# Substitutions in a minibinder against a DinB-like protein

The target is a DinB-like domain-containing protein from Hymenobacteraceae.

Target sequence: METKTFLTQLQDRVQQIKDTAHYAFSPLDVAVLNFKLQPTSWSVLECLEHLNRYSRFYLPALEKAIAQTPVSSATQPVKYSWLGKKSLDLVNPESPKKHKTLARMNPQNSQLTTAVLDEFLQHQDTLLHLLGKAESVDLNKKAVPVEFFQLLKLRLGEALEFVVLHEQRHLQQALRVKERASQPISLVV

Starting binder: QRHRADLQARIKRVVRRFERSDDGDEARRAMRELLRLLRELAEEDGDDGSERLEDAIEFARFLLHHR

Backbone model:
Amino acid sequence: METKTFLTQLQDRVQQIKDTAHYAFSPLDVAVLNFKLQPTSWSVLECLEHLNRYSRFYLPALEKAIAQTPVSSATQPVKYSWLGKKSLDLVNPESPKKHKTLARMNPQNSQLTTAVLDEFLQHQDTLLHLLGKAESVDLNKKAVPVEFFQLLKLRLGEALEFVVLHEQRHLQQALRVKERASQPISLVV
Amino acid sequence: QRHRADLQARIKRVVRRFERSDDGDEARRAMRELLRLLRELAEEDGDDGSERLEDAIEFARFLLHHR
């Protein structure tokens, strides 16, 4: 896939993620946003806080990597490393496979507020800005550290896609939780 | 401590080999060696093992085991 088409598709997904989260969650009471189907499952706010923890690391890392990557003068297809392919499979929103959550990224917390949603929405604006800046650089450069093993690098394009797909996965999860919370006569006891 | 520094140097060399690999078989071989070194480093740390080191070990296992 060509760089411009790749980035345009990610920008469209991020805009959709932002709009969906804003319209679905902003009008809801904090009690609904903190509803949990089971004590071990995540609420809407816990899904968003999980994503915020990734963004707190990856958005600054992406900004630094973009700033340090030489300007590309040629259109090149986006390429995927073995590490990149496996990392994207891990977060693929179409995969039913569940994977263990990193302890630092585990949002289990009884005291989340609507500030979590505000932060999430701000992160989408930052991500859209970074996607715009990425149009001028080589997306195939291995430049973005993996959070828990920073000697390993993702390609810039892989990391951008990872962040967006990961957000899509947990936004879908949060929307399912909202539907369950919005049906007070549900069979879930 | 000298053994820990040796392990860290070997880890860096294996990571560089992994990063240069374009071949899935070479990437997998490098990751297997990396997993062994990370486990050895975790044994050196004992009770002081970091969450990030444990996460790195689990990720390496995922990459090698996932089809």

All structures and binding effects described here are computed predictions, not measurements.

## Serine in place of Glu51

What happens when serine replaces the binder's Glu51, which rests against the target's Arg104 from helix 3?

The design is predicted to bind more tightly and becomes the parent, the design on which later rounds build. Ser51 makes no lasting contact, but binder Phe59 gains target Val146 while other contacts shift. The benefit may be indirect.

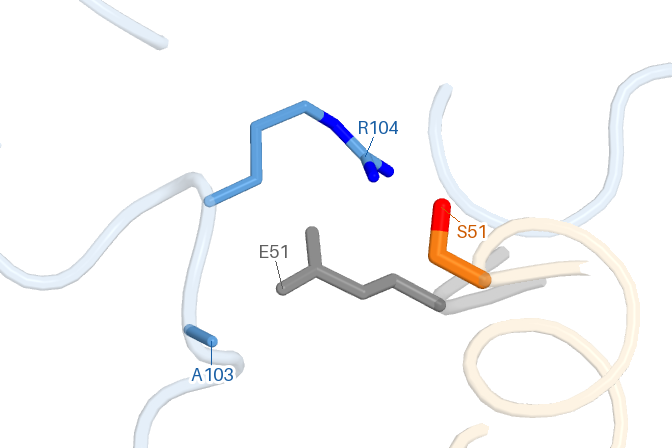
Serine (orange) in place of Glu51 (gray), with target Ala103 and Arg104 in blue. These views use one predicted model apiece and draw its polar contacts as dashes; the text counts only contacts that most of the models share.

## Lysine in place of Phe18, methionine in place of Leu38, glutamine in place of Glu58

How do these substitutions fare, given that Phe18 in helix 1 meets the target's Trp82, Leu83 and Leu152, Leu38 meets its Phe149, and Glu58 its Leu102?

Binding is predicted to be far weaker. Met38 keeps Phe149 and Gln58 hydrogen-bonds to the target's Lys100 backbone, but Lys18 retains only Leu152 and approaches the target's like-charged Lys142. Trading a ring for a charge in a hydrophobic patch is the likeliest cause, though it is not isolated.

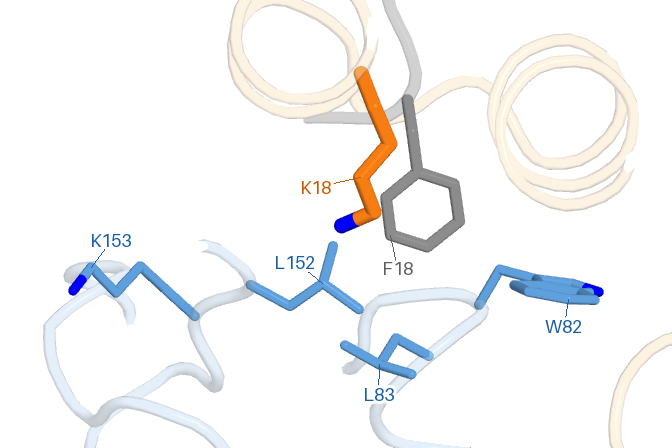
Lysine in place of Phe18, with target Trp82, Leu83, Leu152 and Lys153.

## Glutamate in place of Asp55

What does a longer acid do at Asp55, which forms a salt bridge with the target's Arg104?

Predicted binding is about the same, so the parent stays. Glu55 keeps the bridge and reaches target Leu102 and Phe148, but nearness to the target's negative Glu147 may offset that.

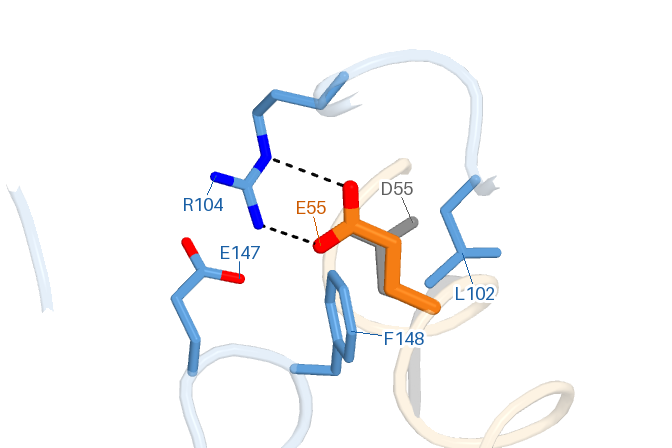
Glutamate in place of Asp55, with target Leu102, Arg104, Glu147 and Phe148.

## Histidine in place of Arg28

Does it matter if histidine replaces Arg28 in helix 2, close to the target's positive Lys86?

The substitution is computed to be neutral and is not kept. His28 leans on target Trp82 and removes the like-charge pairing, which apparently cost little.

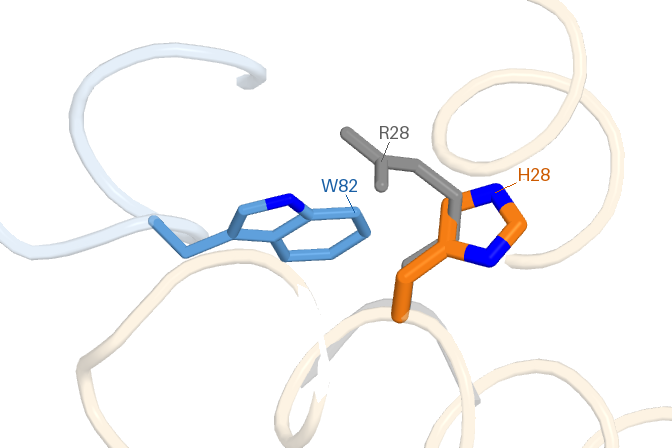
Histidine in place of Arg28, with target Trp82.

## Arginine in place of Phe18, isoleucine in place of Leu63

What follows from changing Phe18 along with Leu63, which shares the target's Trp82 and Leu83 and also touches its Lys86?

The pair is computed to be strongly unfavorable. No reliable bound arrangement emerges, so new contacts cannot be read. The parallel with Lys18 suggests that position 18 tolerates positive charge poorly, although branched Ile63 may contribute.

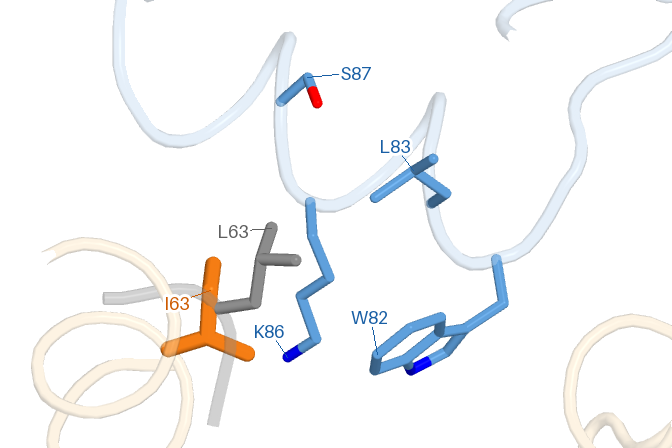
Isoleucine in place of Leu63, with target Trp82, Leu83, Lys86 and Ser87.

## Leucine in place of Met31, tyrosine in place of His66

Met31 touches the target's Trp82, and His66, in the binder's tail, contacts its Lys86 and Asp89, so what do leucine and tyrosine do there?

This design is predicted to bind more weakly. Leu31 still meets Trp82, and Tyr66 adds target Lys97, His99 and a hydrogen bond to the Asp89 backbone. These contacts do not explain the loss.

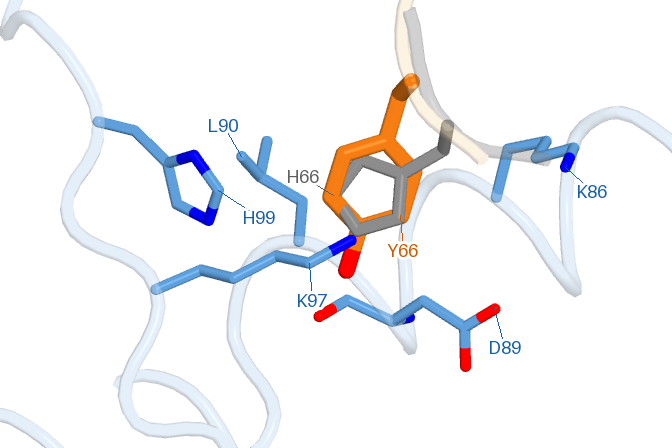
Tyrosine in place of His66, with target Lys86, Asp89, Leu90, Lys97 and His99.

## Threonine in place of Ser21, aspartate in place of Gly24

What comes of changing loop residue Ser21, which has no regular target contact, and Gly24 in helix 2, which grazes the target's Trp82?

The pair is computed to be favorable and enters the parent. Thr21 makes a backbone hydrogen bond with target Lys142, while Asp24 sits against Trp82 and forms a salt bridge with target Lys85. Either substitution could help secure this edge of the interface.

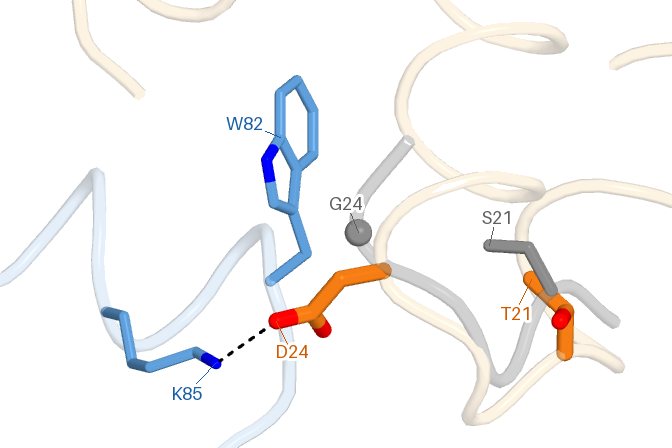
Aspartate in place of Gly24 and threonine in place of Ser21, with target Trp82 and Lys85.

## Asparagine in place of Glu19

How does asparagine compare with Glu19, which hydrogen-bonds to the target's Lys142 and Lys153?

Predicted binding hardly moves, and the parent stands. Asn19 keeps those bonds and adds another to the target's Leu151 backbone. Since they involve backbone atoms, a negative charge seems unnecessary.

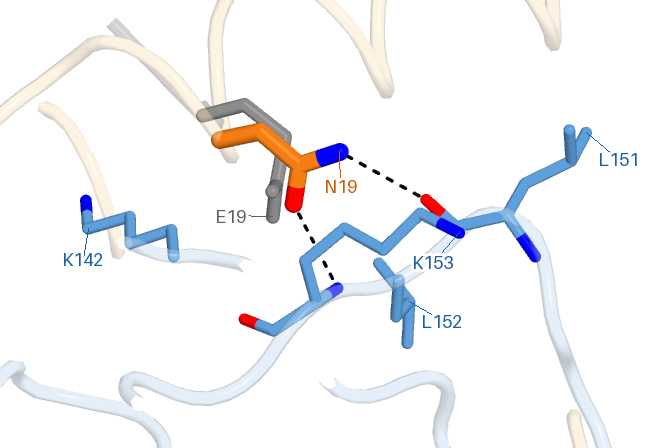
Asparagine in place of Glu19, with target Lys142, Leu151, Leu152 and Lys153.

## Glutamine in place of Ala56, glutamate in place of Phe62

What if helix 3 turns more polar at Ala56, beside the target's Phe149, and Phe62, against its Leu90 and His99?

The computed effect is neutral, and neither is kept. Gln56 adds packing and a hydrogen bond to the backbone of target Phe148. Glu62 retains Leu90 and hydrogen-bonds to His99, so a ring may be dispensable there.

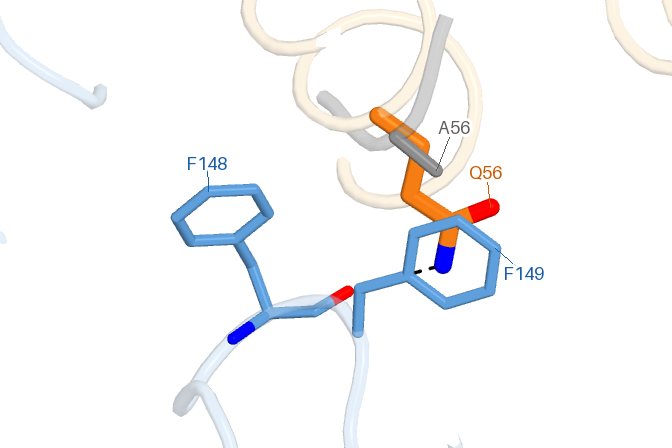
Glutamine in place of Ala56, with target Phe148 and Phe149.

## Alanine in place of Arg4, valine in place of His66

What do smaller side chains do at Arg4, which has no lasting target contact, and His66, which touches and hydrogen-bonds to the target's Lys86?

Binding is predicted to stay level, leaving the parent unchanged. Neither new residue holds a contact, suggesting that the tail contributes little.

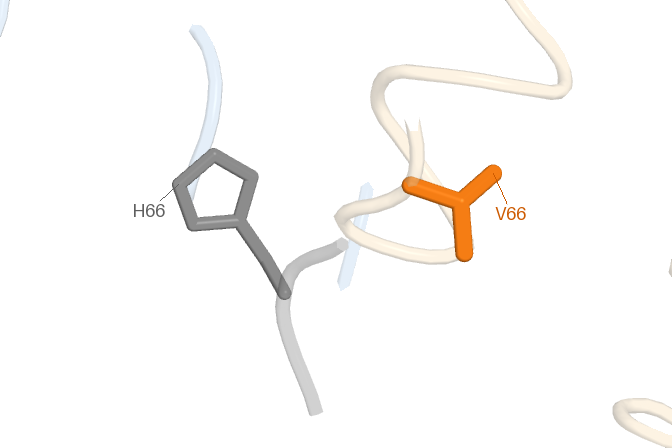
Valine in place of His66, with the old binder laid onto the new pose and no target residue near enough to draw.

## Glutamate in place of Asp55, on the current parent

How does glutamate fare now that Asp55 touches the target's Leu102 as well as bridging to its Arg104?

Again it is computed to be neutral and is set aside. Glu55 keeps both interactions and nears target Glu147. Either acid appears able to serve Arg104.

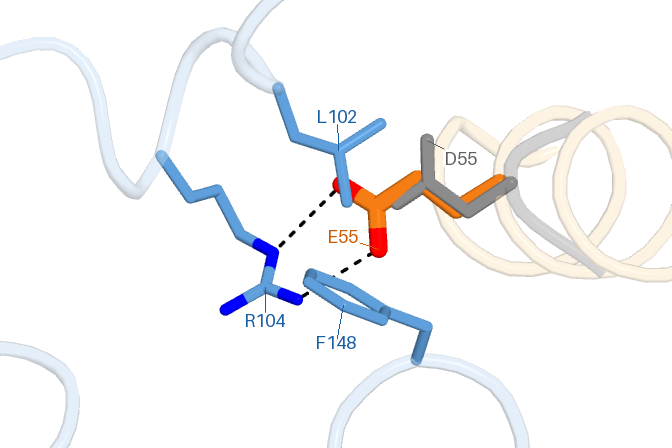
Glutamate in place of Asp55, with target Leu102, Arg104 and Phe148.

## Serine in place of Asp55, valine in place of Ala56, phenylalanine in place of His66

What results from replacing the binder residues that engage the target's Arg104, Phe149 and Lys86, respectively?

The design is predicted to bind far more weakly. Val56 adds target Phe148 and Phe66 keeps the backbone bond with Lys86, but Ser55 cannot form the salt bridge, and binder Arg52 loses its own with target Glu147. Lost charge pairing is a plausible cause, though the other substitutions may share the blame.

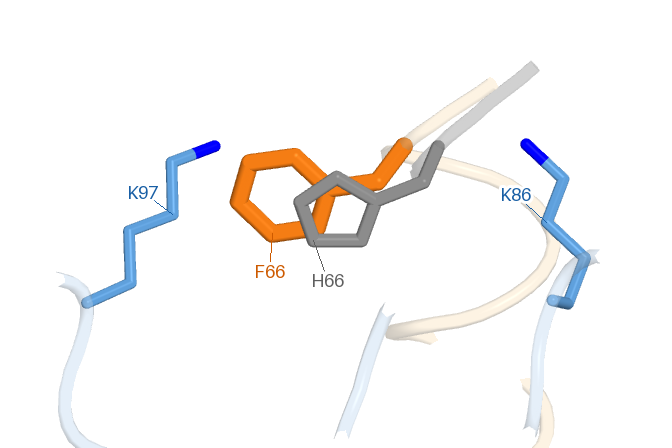
Phenylalanine in place of His66, with target Lys86 and Lys97.

## Tryptophan in place of Met31 and Leu34, tyrosine in place of Phe62

What does extra bulk do where Met31 meets the target's Trp82 and Leu152, Leu34 its Phe149, and Phe62 its Leu90 and His99?

The combination is computed to be unfavorable. Trp31 adds target Leu83, Trp34 adds Leu152, and Tyr62 hydrogen-bonds to His99. However, binder Ala56 loses Phe149 and binder Phe59 loses Leu83 and target Val146, suggesting that the large rings crowd helix 3.

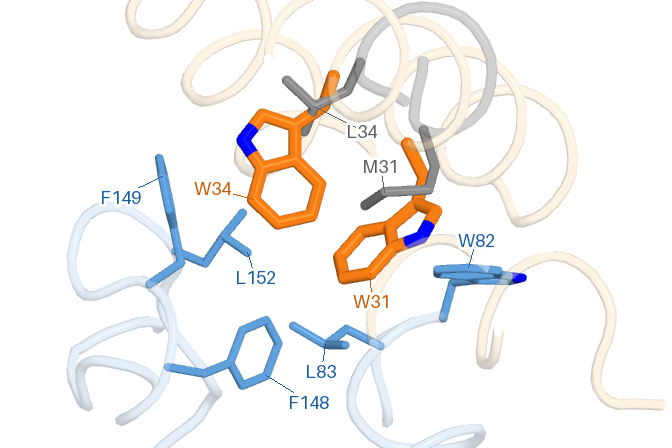
Tryptophan in place of Met31 and Leu34, with target Trp82, Leu83, Phe148, Phe149 and Leu152.

## Asparagine in place of Glu19, glutamate in place of Asp55, methionine in place of Phe62

What happens on jointly changing Glu19, by the target's Lys142 and Lys153, Asp55, by its Arg104, and Phe62, by its Leu90 and His99?

Tighter binding is predicted, and all three join the parent. Asn19 adds the bond to target Leu151, and Glu55 keeps its bridge and reaches target Phe148. Met62 retains only Leu90, while binder Leu64 gains target Trp82. The first two were neutral alone, so the gain may come from flexible Met62 or from the combination.

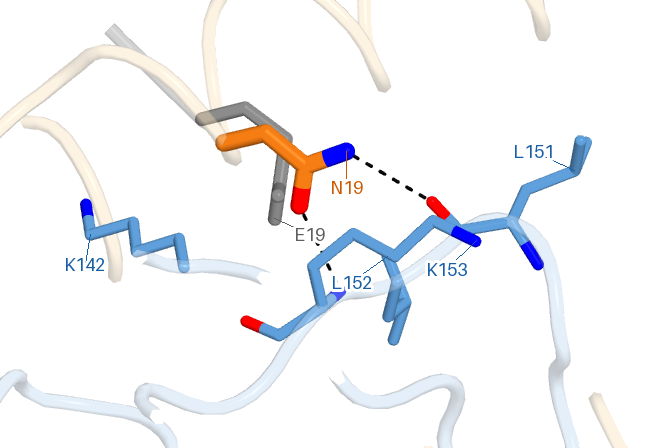
Asparagine in place of Glu19, with target Lys142, Leu151, Leu152 and Lys153.

## Glutamine in place of Leu38, valine in place of His66

How much depends on Leu38, against the target's Phe149, and His66, now contacting its Lys86, Asp89, Leu90 and His99?

Predicted binding is essentially unchanged, and the parent remains. Gln38 still meets Phe149, while Val66 only brushes Lys86. The histidine's contacts look expendable.

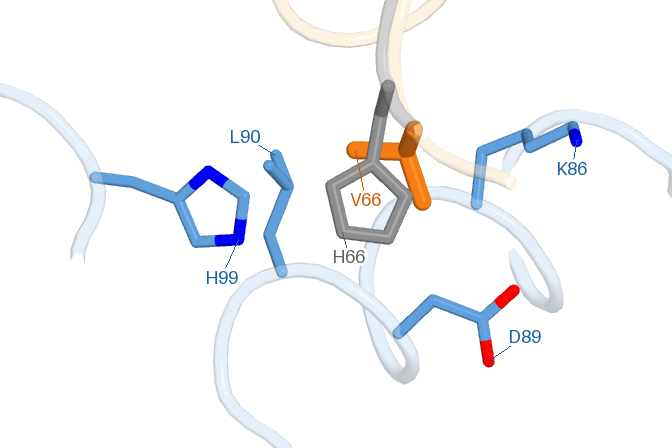
Valine in place of His66, with target Lys86, Asp89, Leu90 and His99.

## Leucine in place of Asp24, serine in place of Arg67

What follows from replacing Asp24, which touches the target's Trp82 and bridges to its Lys85, and terminal Arg67, which skims its Lys86, Asp89 and Lys97?

The pair is computed to be neutral and is dropped. Ser67 grazes Lys97, and Leu24 keeps Trp82 without the bridge. Covering Trp82 may matter more than charge at position 24.

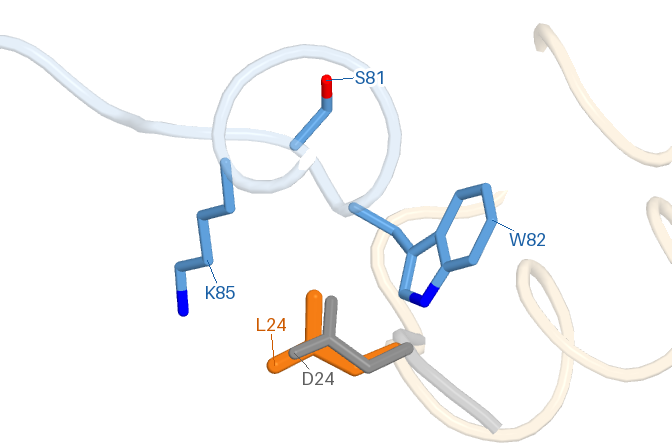
Leucine in place of Asp24, with target Ser81, Trp82 and Lys85.

## Serine in place of Ala27, valine in place of His66

How does the binder respond to changes at Ala27, against the target's Trp82, and His66, between its Lys86 and His99?

It is predicted to bind about as tightly, so the parent holds. Ser27 keeps Trp82, probably because it is also small. Val66 loses His99 but retains target Lys86, Asp89 and Leu90.

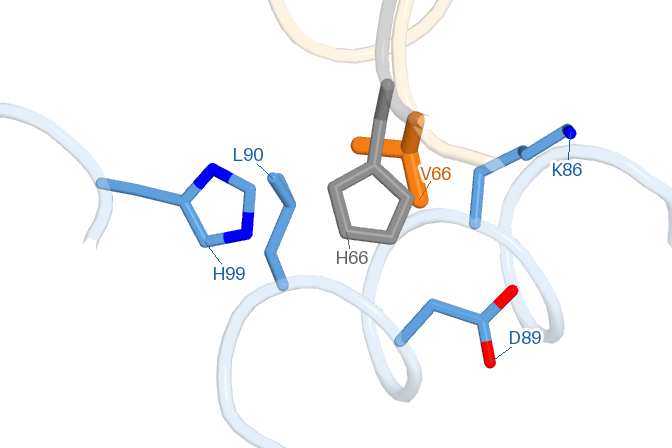
Valine in place of His66, with target Lys86, Asp89, Leu90 and His99.

## What the target wants from a binder

The best design carries Asn19, Thr21, Asp24, Ser51, Glu55 and Met62. It is predicted to bind far more tightly than the starting binder, with a confidently modelled interface.

Final binder: QRHRADLQARIKRVVRRFNRTDDDDEARRAMRELLRLLRELAEEDGDDGSSRLEEAIEFARMLLHHR

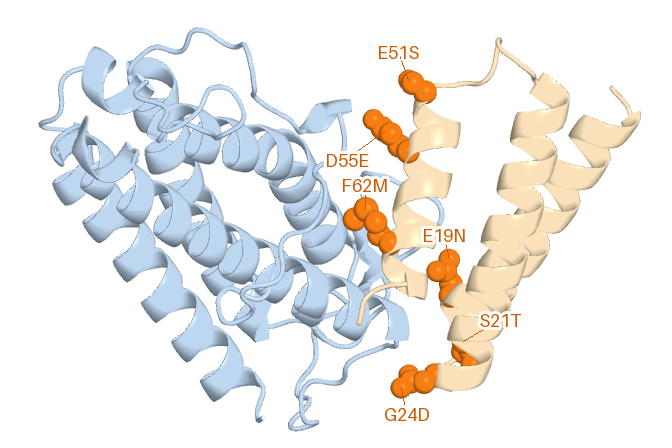
The final complex, with the target pale blue, the binder pale orange and the substituted side chains as orange spheres.

The predictions favor hydrophobic cover for the target's Trp82, Leu83, Phe148, Phe149 and Leu152, supplied chiefly by binder Phe18, Met31, Phe59 and Leu63. Around that core, they favor an acid at binder position 55 for target Arg104, with binder Arg52 pairing with target Glu147. Binder positions 19 and 21 suit polar residues that hydrogen-bond near target Lys142, position 24 a side chain that reaches Trp82, and position 51 serine over glutamate. Methionine suits position 62 against target Leu90, at least alongside Asn19 and Glu55.

The features to avoid were all tried in combination, so each is an inference: positive charge at binder position 18, loss of the acid at 55, paired tryptophans at 31 and 34, and perhaps phenylalanine or tyrosine at 66. Added contacts alone do not reliably improve predicted binding.